# A minibinder against GH18144

The binder covered a surface of GH18144, a protein from Deinococcus, where helices met strands. Nonpolar side chains lined much of this patch, with acidic loops around its edge.

Target sequence: MTYQREKLWRVAADEPATPEGCATVLRIMRAHGRPMSLSLIVGRAAPMSARLVAACISDLIVMQEEVSINDAELFELERP

Starting sequence of the 79-residue minibinder: SVLDQLDEIVKQLKKNRGDKKAIFDLGMQLLRIIIALQMPEAIRKAKSIIKEGKNISSEEWAEKVINLTKEVIKELEAQ

Here is the predicted structure of the unmutated complex.
């Protein structure tokens, strides 16, 4: 049990989403007003790491349901 | 190393089939990887599977995440 939890912890030790990071990603996407690639979001979110941006996008997609990905592989804001 | 991370996710899911918290954490790790890979269908499937977990057994949930992870591995190996 202890070994398995430590190993699971290491796999789960990727940089977690933060409320501030999620708000930053949303602000960037709202300001841009069009679907955005991951690289464009990361570039505008500096100095946020790409790992933190991806974590925030995952939270925005699953937990907050504010973001989706379209067929052109661009992230977009969900419609209200 | 992306393939190594995906292989580890599969191994951990197989070891933790009875632990919904572990399955959720591993599913979210998969989602972060497929976001970085910009794989839209995988992202949609991952979102659906992760949200489904409250309505199905932990064993069925783990199997769904394993199957998606294997699909992603297969796509990467095919390129």
């Amino acid at each position: 049990m202890t070994y398995q939890r430590e190993k699971l912890w290491r796999v789960a030790a990727d940089e977690p989403a933060t409320p501030e990071g999620c708000a930053t990603v949303l602000r960037i996407m709202r300001a841009h007003g069009r679907p955005m690639s991951l690289s464009l979001i990361v570039g505008r979110a500096a100095p946020m790491s790409a790992r933190l941006v991806a974590a925030c996008i995952s939270d925005l997609i699953v937990m907050q349901e504010e973001v989706s990905i379209n067929d052109a592989e661009l992230f977009e804001l969900e419609r209200p | 190393s992306v393939l190594d991370q995906l292989d580890e996710i599969v191994k951990q899911l197989k070891k933790n089939r009875g632990d919904k918290k572990a399955i959720f954490d591993l599913g979210m790790q998969l989602l972060r990887i497929i976001i970085a890979l910009q794989m839209p269908e995988a992202i949609r499937k991952a979102k659906s599977i992760i949200k489904e977990g409250k309505n199905i057994s932990s064993e069925e949930w783990a199997e769904k995440v394993i199957n998606l992870t294997k699909e992603v591995i297969k796509e990467l190996e095919a390129q």

The structures, and every verdict on whether binding rose, fell or held steady, came from computation rather than measurement. Each mutant was made from the best design so far and compared with it. Residues belong to the binder unless assigned to the target.

## The second helix and its surroundings

The first mutant, L26A with I35K, was predicted to bind much more weakly than the start, and no reliable complex emerged. Leu26 had only grazed the target, but Ile35, on helix 2, had rested against the target's Leu38, Ala54, Ile57, Ser58 and Phe75. Burying a charge among these mostly nonpolar groups was probably costly.

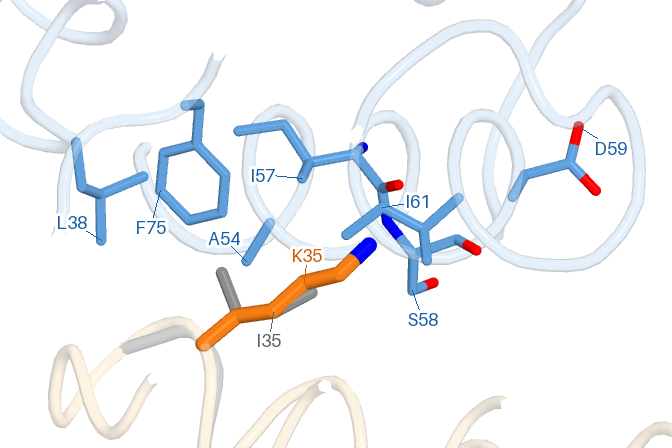
I35K overlaid on the earlier pose near target Leu38, Ile57 and Phe75, with the old side chain gray, the new one orange and target residues blue. Here and below, any dashes link polar atoms that lie close in one sampled model; the text counts only contacts that most of the models share.

I9V with I35T gave tighter predicted binding and became the best design so far. Val9 made no lasting contact. Thr35 kept the packing against target Ile57 and Phe75 and added a hydrogen bond to target Ser58, while Gln38 gained hydrogen bonds to the target backbone. Threonine's methyl and hydroxyl plausibly suited a nonpolar site with a polar rim.

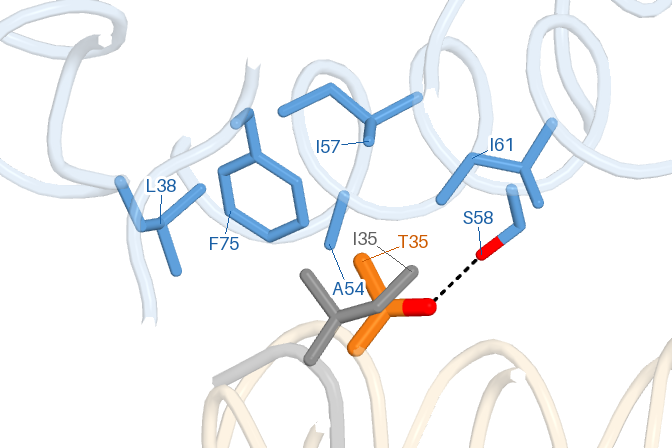
I35T beside target Ile57, Ser58 and Phe75.

Predicted binding weakened with K15P, D25Q and R44Q. Arg44, on helix 3, had formed a salt bridge with target Asp71 and a hydrogen bond to the backbone of target Ile69; neutral glutamine kept neither. The other two positions had little contact, although proline may have strained helix 1.

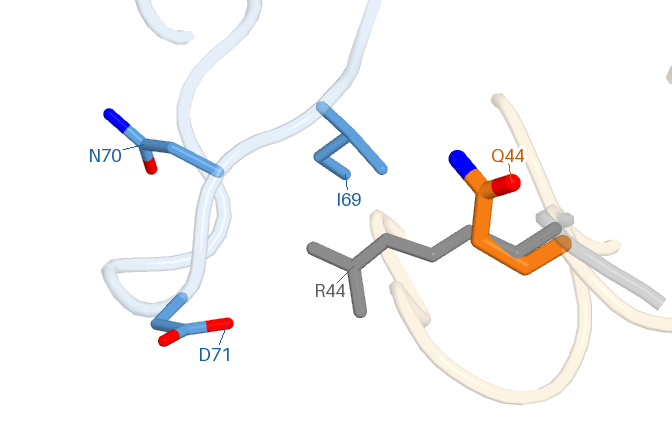
R44Q near target Ile69, Asn70 and Asp71.

The mutant carrying Q12N, F24Y and T35N was expected to bind far more weakly, and its placement was uncertain. Gln12 had been marginal, whereas Phe24 had lain against target Met63. Asparagine lacked the methyl group of Thr35 and may have been too polar for that site.

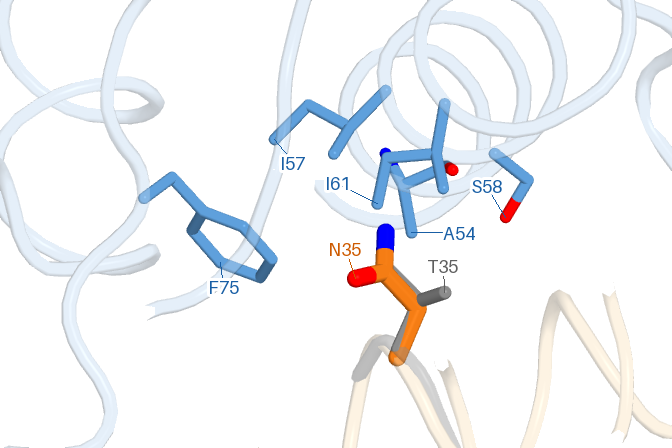
T35N overlaid on the earlier pose, with target Ile57, Ser58 and Phe75.

## Where the second and third helices met the target

E8Y and I43W together brought a large fall in predicted binding, with no dependable pose. Glu8 had made no steady contact, but Ile43 had fitted against target Ile61 and Ile69, where tryptophan was probably too bulky.

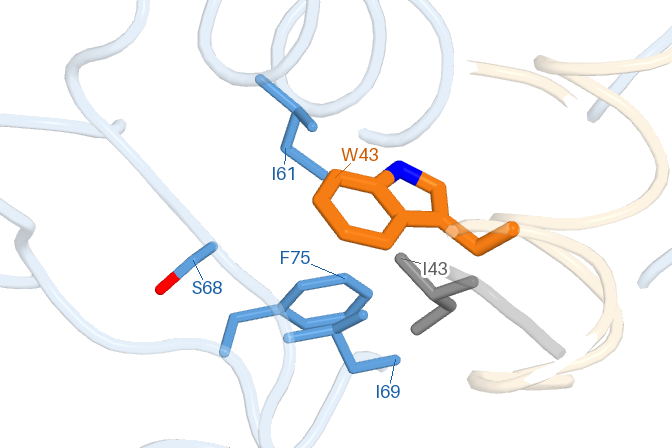
I43W beside target Ile61, Ile69 and Phe75.

With D19E, L31Y and E41I, modelled binding was much weaker. Positions 19 and 41 stayed clear of the target. Leu31 had touched target Ser58 and Val62, but tyrosine kept only Val62. The binder shifted and Lys47 lost its hold on that valine, suggesting that the ring did not fit.

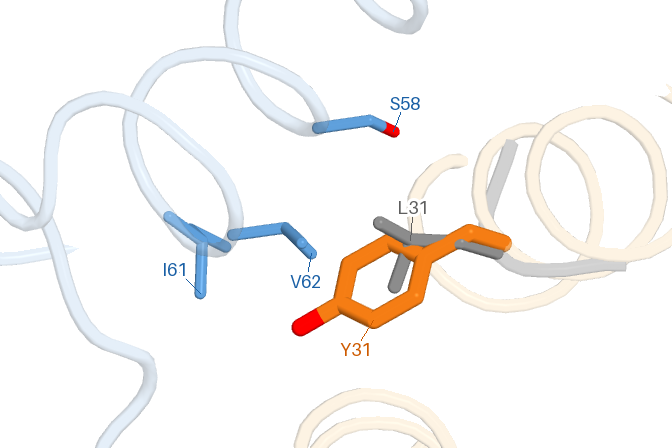
L31Y beside target Ser58, Ile61 and Val62.

N16D, L31R and I50L were also predicted to weaken binding greatly, leaving no trustworthy complex. Asn16 had been away from the interface, but Leu31 and Ile50 had both packed against target Val62. A charge at one and altered branching at the other could each have spoiled that fit.

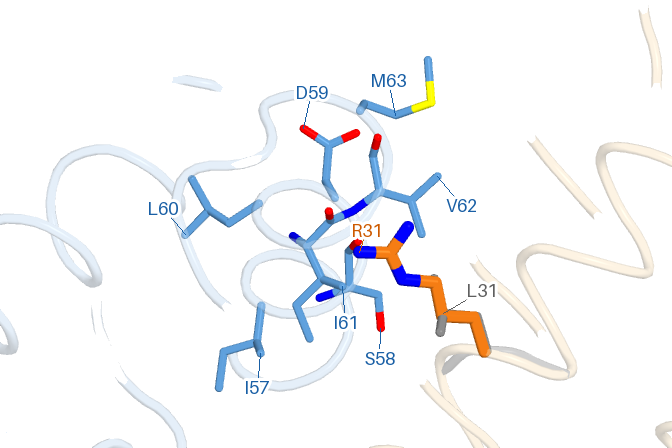
L31R overlaid on the earlier pose, with target Ser58, Ile61 and Val62.

The pair G27A and A42P was predicted to bind more tightly and was carried forward. Neither position touched the target steadily, before or after, so contacts did not explain the gain. Alanine may have steadied helix 2, and proline is often accommodated near the start of a helix, as here in helix 3.

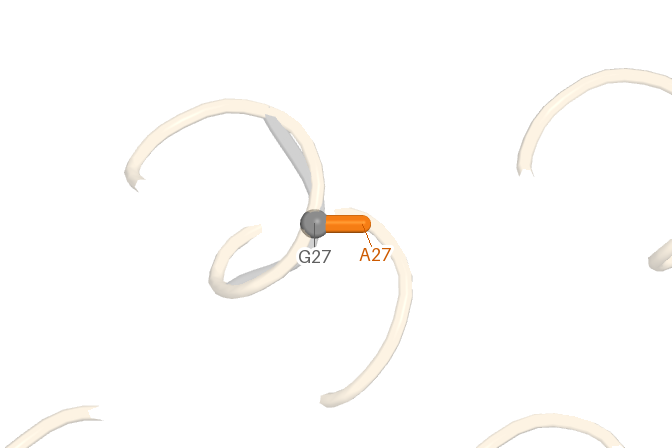
G27A, with the old binder overlaid on the new pose and no target residue near enough to draw.

Combining F24W, L37A and I43W made predicted binding far weaker and the pose unreliable. Leu37 had no steady target contact. The tryptophans replaced Phe24, against target Met63, and Ile43, against target Ile61 and Ile69. The recurrence of I43W strengthened the suspicion of crowding without proving it.

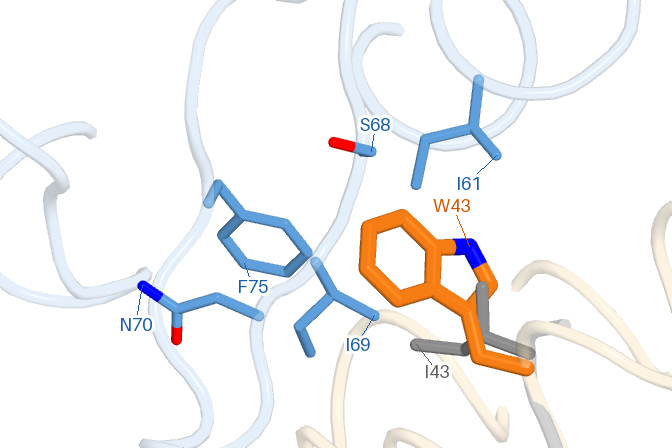
I43W overlaid on the earlier pose, with target Ile61, Ile69 and Phe75.

## The charged rim and the loop between the helices

For R32W with K47E, computed binding dropped sharply, and the binder could not be placed with confidence. Arg32 had paired with target Asp14, and Lys47 had lain along target Val62 and Glu65. Tryptophan could not form that salt bridge, and glutamate probably faced repulsion from target Glu65.

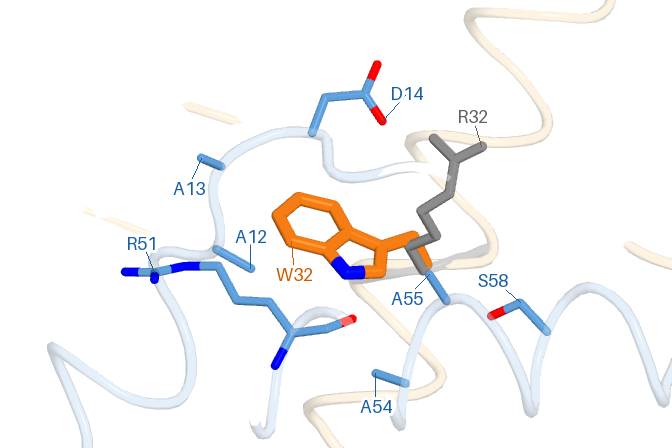
R32W overlaid on the earlier pose, with target Asp14, Ala54 and Ala55.

A36V with P40F was predicted to bind more weakly. Both side chains gained contact: Val36 with target Ala54, and Phe40 with target Phe75 as well as Ile69 and Glu73. However, the binder shifted, Thr35 left target Phe75, and Gln38 lost its backbone hydrogen bonds. The added bulk apparently displaced more useful interactions.

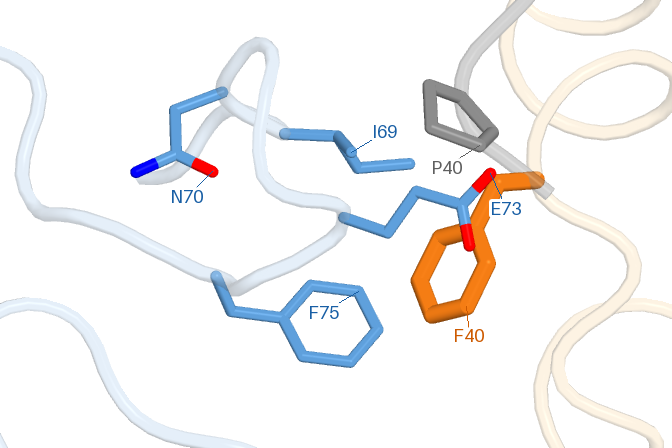
P40F beside target Ile69, Glu73 and Phe75.

Much weaker binding was predicted for L31Y, R32N and Q38N, which produced a different pose. Tyr31 moved from leucine's site to target Glu73. Asn32 met target Arg5 and Glu6 in place of the salt bridge to Asp14, and Asn38, in the loop after helix 2, lost steady contact altogether.

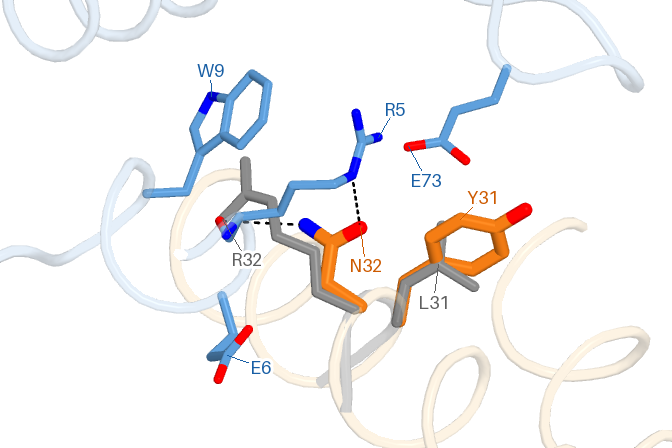
R32N and L31Y, with the old binder overlaid on the new pose, near target Arg5, Glu6, Trp9 and Glu73.

The Q5N and A36K mutant fell far behind in predicted binding and had no credible docked position. Both original residues had only brushed the target, Ala36 at its Leu38 and Ala54. That nonpolar spot may have left little room for a long, charged lysine.

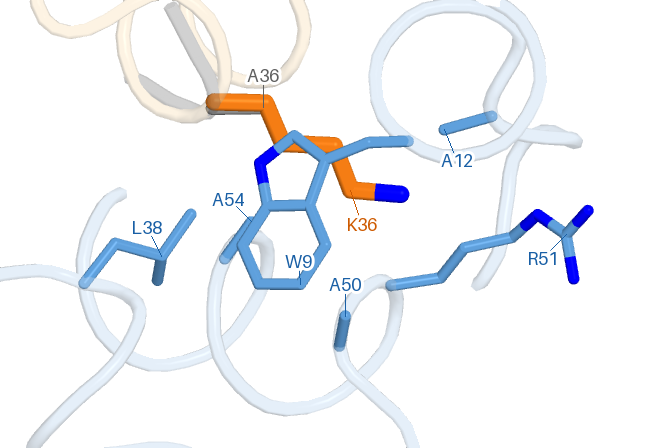
A36K overlaid on the earlier pose, with target Leu38, Arg51 and Ala54.

A36G with R44H likewise gave much weaker modelled binding. Neither new residue held the target, so the links from Arg44 to target Ile69 and Asp71 vanished. The pose shifted, and Arg32 lost its salt bridge to target Asp14. Glycine may also have loosened helix 2.

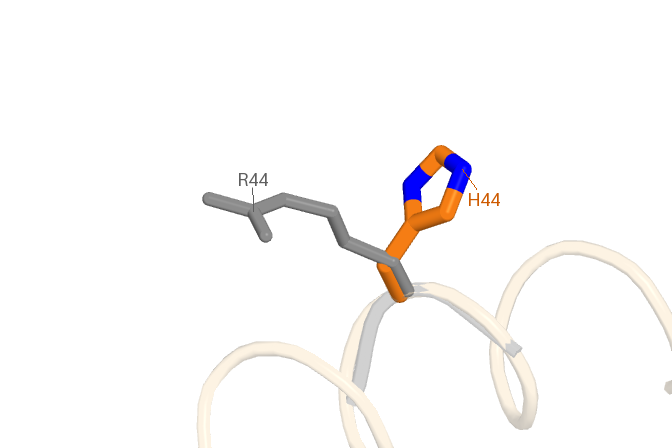
R44H, with the old binder overlaid on the new pose and no target residue near enough to draw.

V9I, Q38V and E77R together were predicted to bind more tightly, making this mutant the best design so far. Positions 9 and 77 had no steady target contact. In a shifted pose, Val38 gave up glutamine's backbone hydrogen bonds but packed against target Leu38, Glu73 and Phe75. A compact nonpolar group plausibly suited this patch, though its contribution was not isolated.

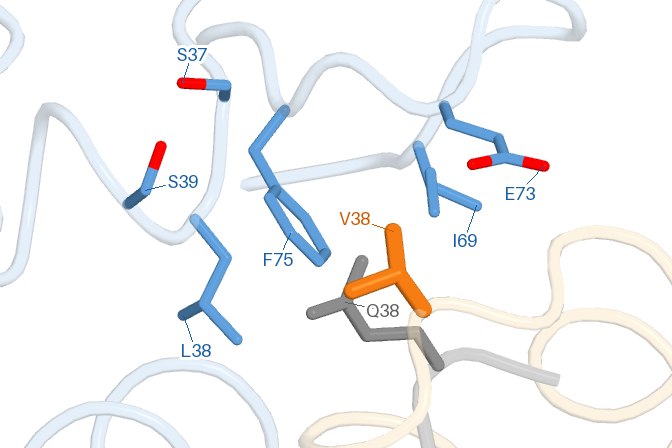
Q38V beside target Leu38, Glu73 and Phe75.

## The first helix and the central contacts

Q5K, E8D and K47I lowered predicted binding greatly. Lys5 gained a salt bridge to target Asp14, and Ile47 reached target Ile61 as well as Val62. Yet Asp8 lost contact with target Trp9, Ile43 left target Ile61, and the shifted pose brought Glu41 near the like-charged target Asp71. These losses may have outweighed the gains.

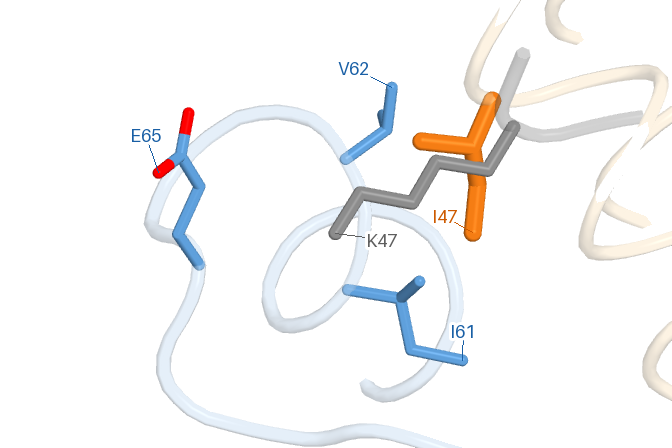
K47I beside target Ile61, Val62 and Glu65.

Binding was computed to be weaker with F24K, T35I and R44K. Lys24 scarcely reached target Met63, where phenylalanine had packed. Ile35 lacked threonine's hydrogen bond to target Ser58 and its contact with Phe75. Lys44 kept the salt bridge to target Asp71 but not the backbone hydrogen bond. Any of these could have contributed.

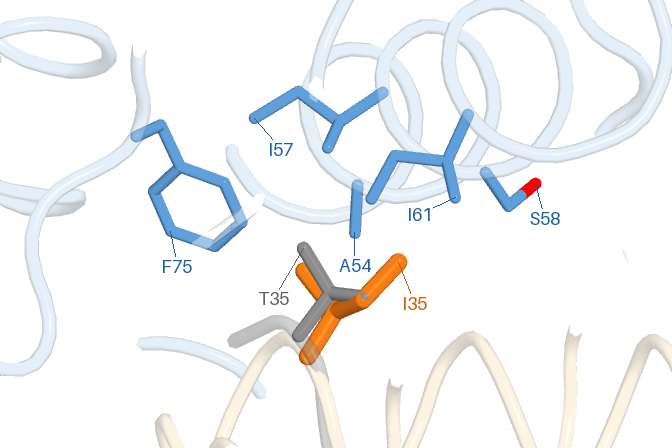
T35I beside target Ala54, Ile57, Ser58 and Phe75.

I43L with K51E left predicted binding about the same, and neither was kept. Leucine preserved the packing against target Ile61 and Ile69. Glu51 replaced a salt bridge to target Glu65 with a like-charge encounter, so that bridge was perhaps dispensable, or offset as the pose shifted and Leu26 met target Trp9.

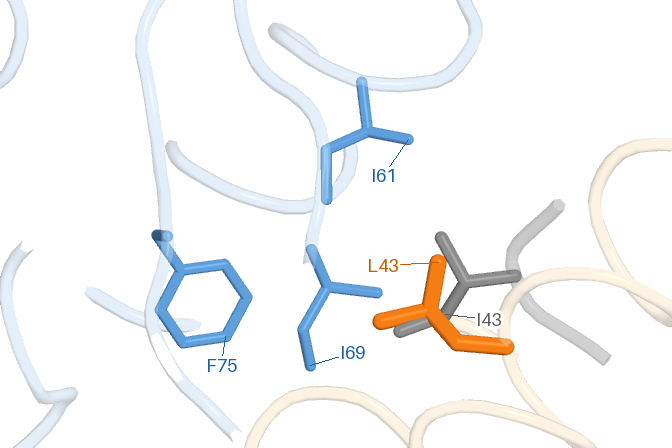
I43L beside target Ile61, Ile69 and Phe75.

Q5E with L31A made no appreciable difference to predicted binding and was not adopted. Glu5 traded packing on target Trp9 for a salt bridge to target Arg51. Ala31 only skimmed target Ser58 and Val62, and Thr35 lost its hydrogen bond, but Met28 moved onto target Val62 and Met63, possibly compensating.

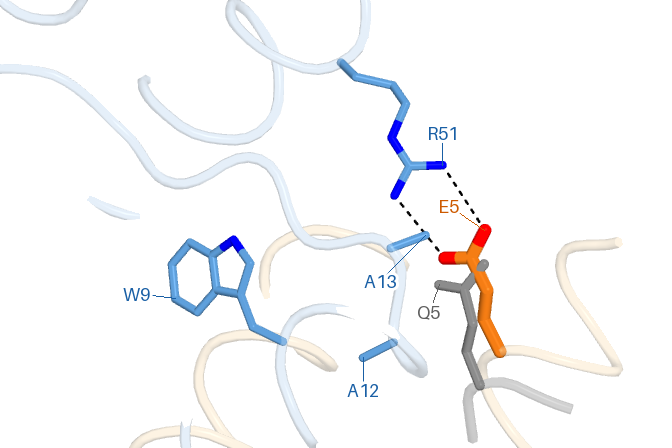
Q5E near target Trp9 and Arg51.

## The interface as a whole

The best design overall carried G27A, I35T, Q38V, A42P and E77R, with position 9 back to isoleucine. It was predicted to bind much more tightly than the start, through a confidently modelled interface.

Final sequence: SVLDQLDEIVKQLKKNRGDKKAIFDLAMQLLRIITALVMPEPIRKAKSIIKEGKNISSEEWAEKVINLTKEVIKELRAQ

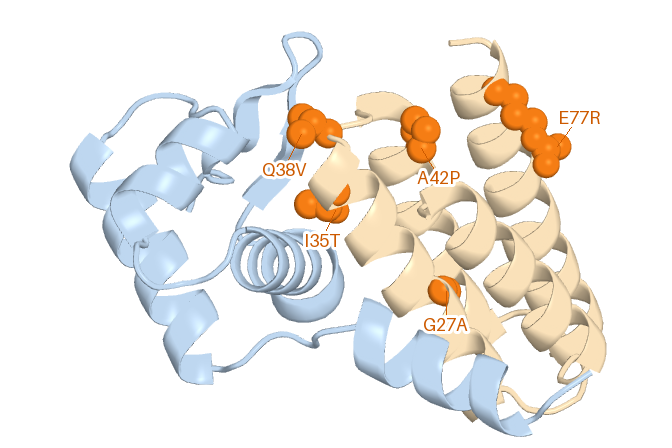
The final complex, with the target pale blue, the binder pale orange and the side chains that differ from the start as orange spheres.

Because mutations always came in groups, preferences at single positions remained inferences. The predictions favored compact side chains at the center: threonine at 35, reaching target Ser58 and Phe75; valine at 38, against target Leu38; and isoleucine or leucine at 43, against target Ile61 and Ile69. Phe24 covered target Met63, and Leu31 and Ile50 covered target Val62, although alanine at 31 was tolerated alongside Q5E.

At the rim, the predictions favored arginines at 32 and 44, facing target Asp14 and Asp71, and lysine at 47. They argued against aromatic bulk at 31, 40 and 43, positive charge at 31, 35 and 36, and new contacts that pushed the binder off its existing ones.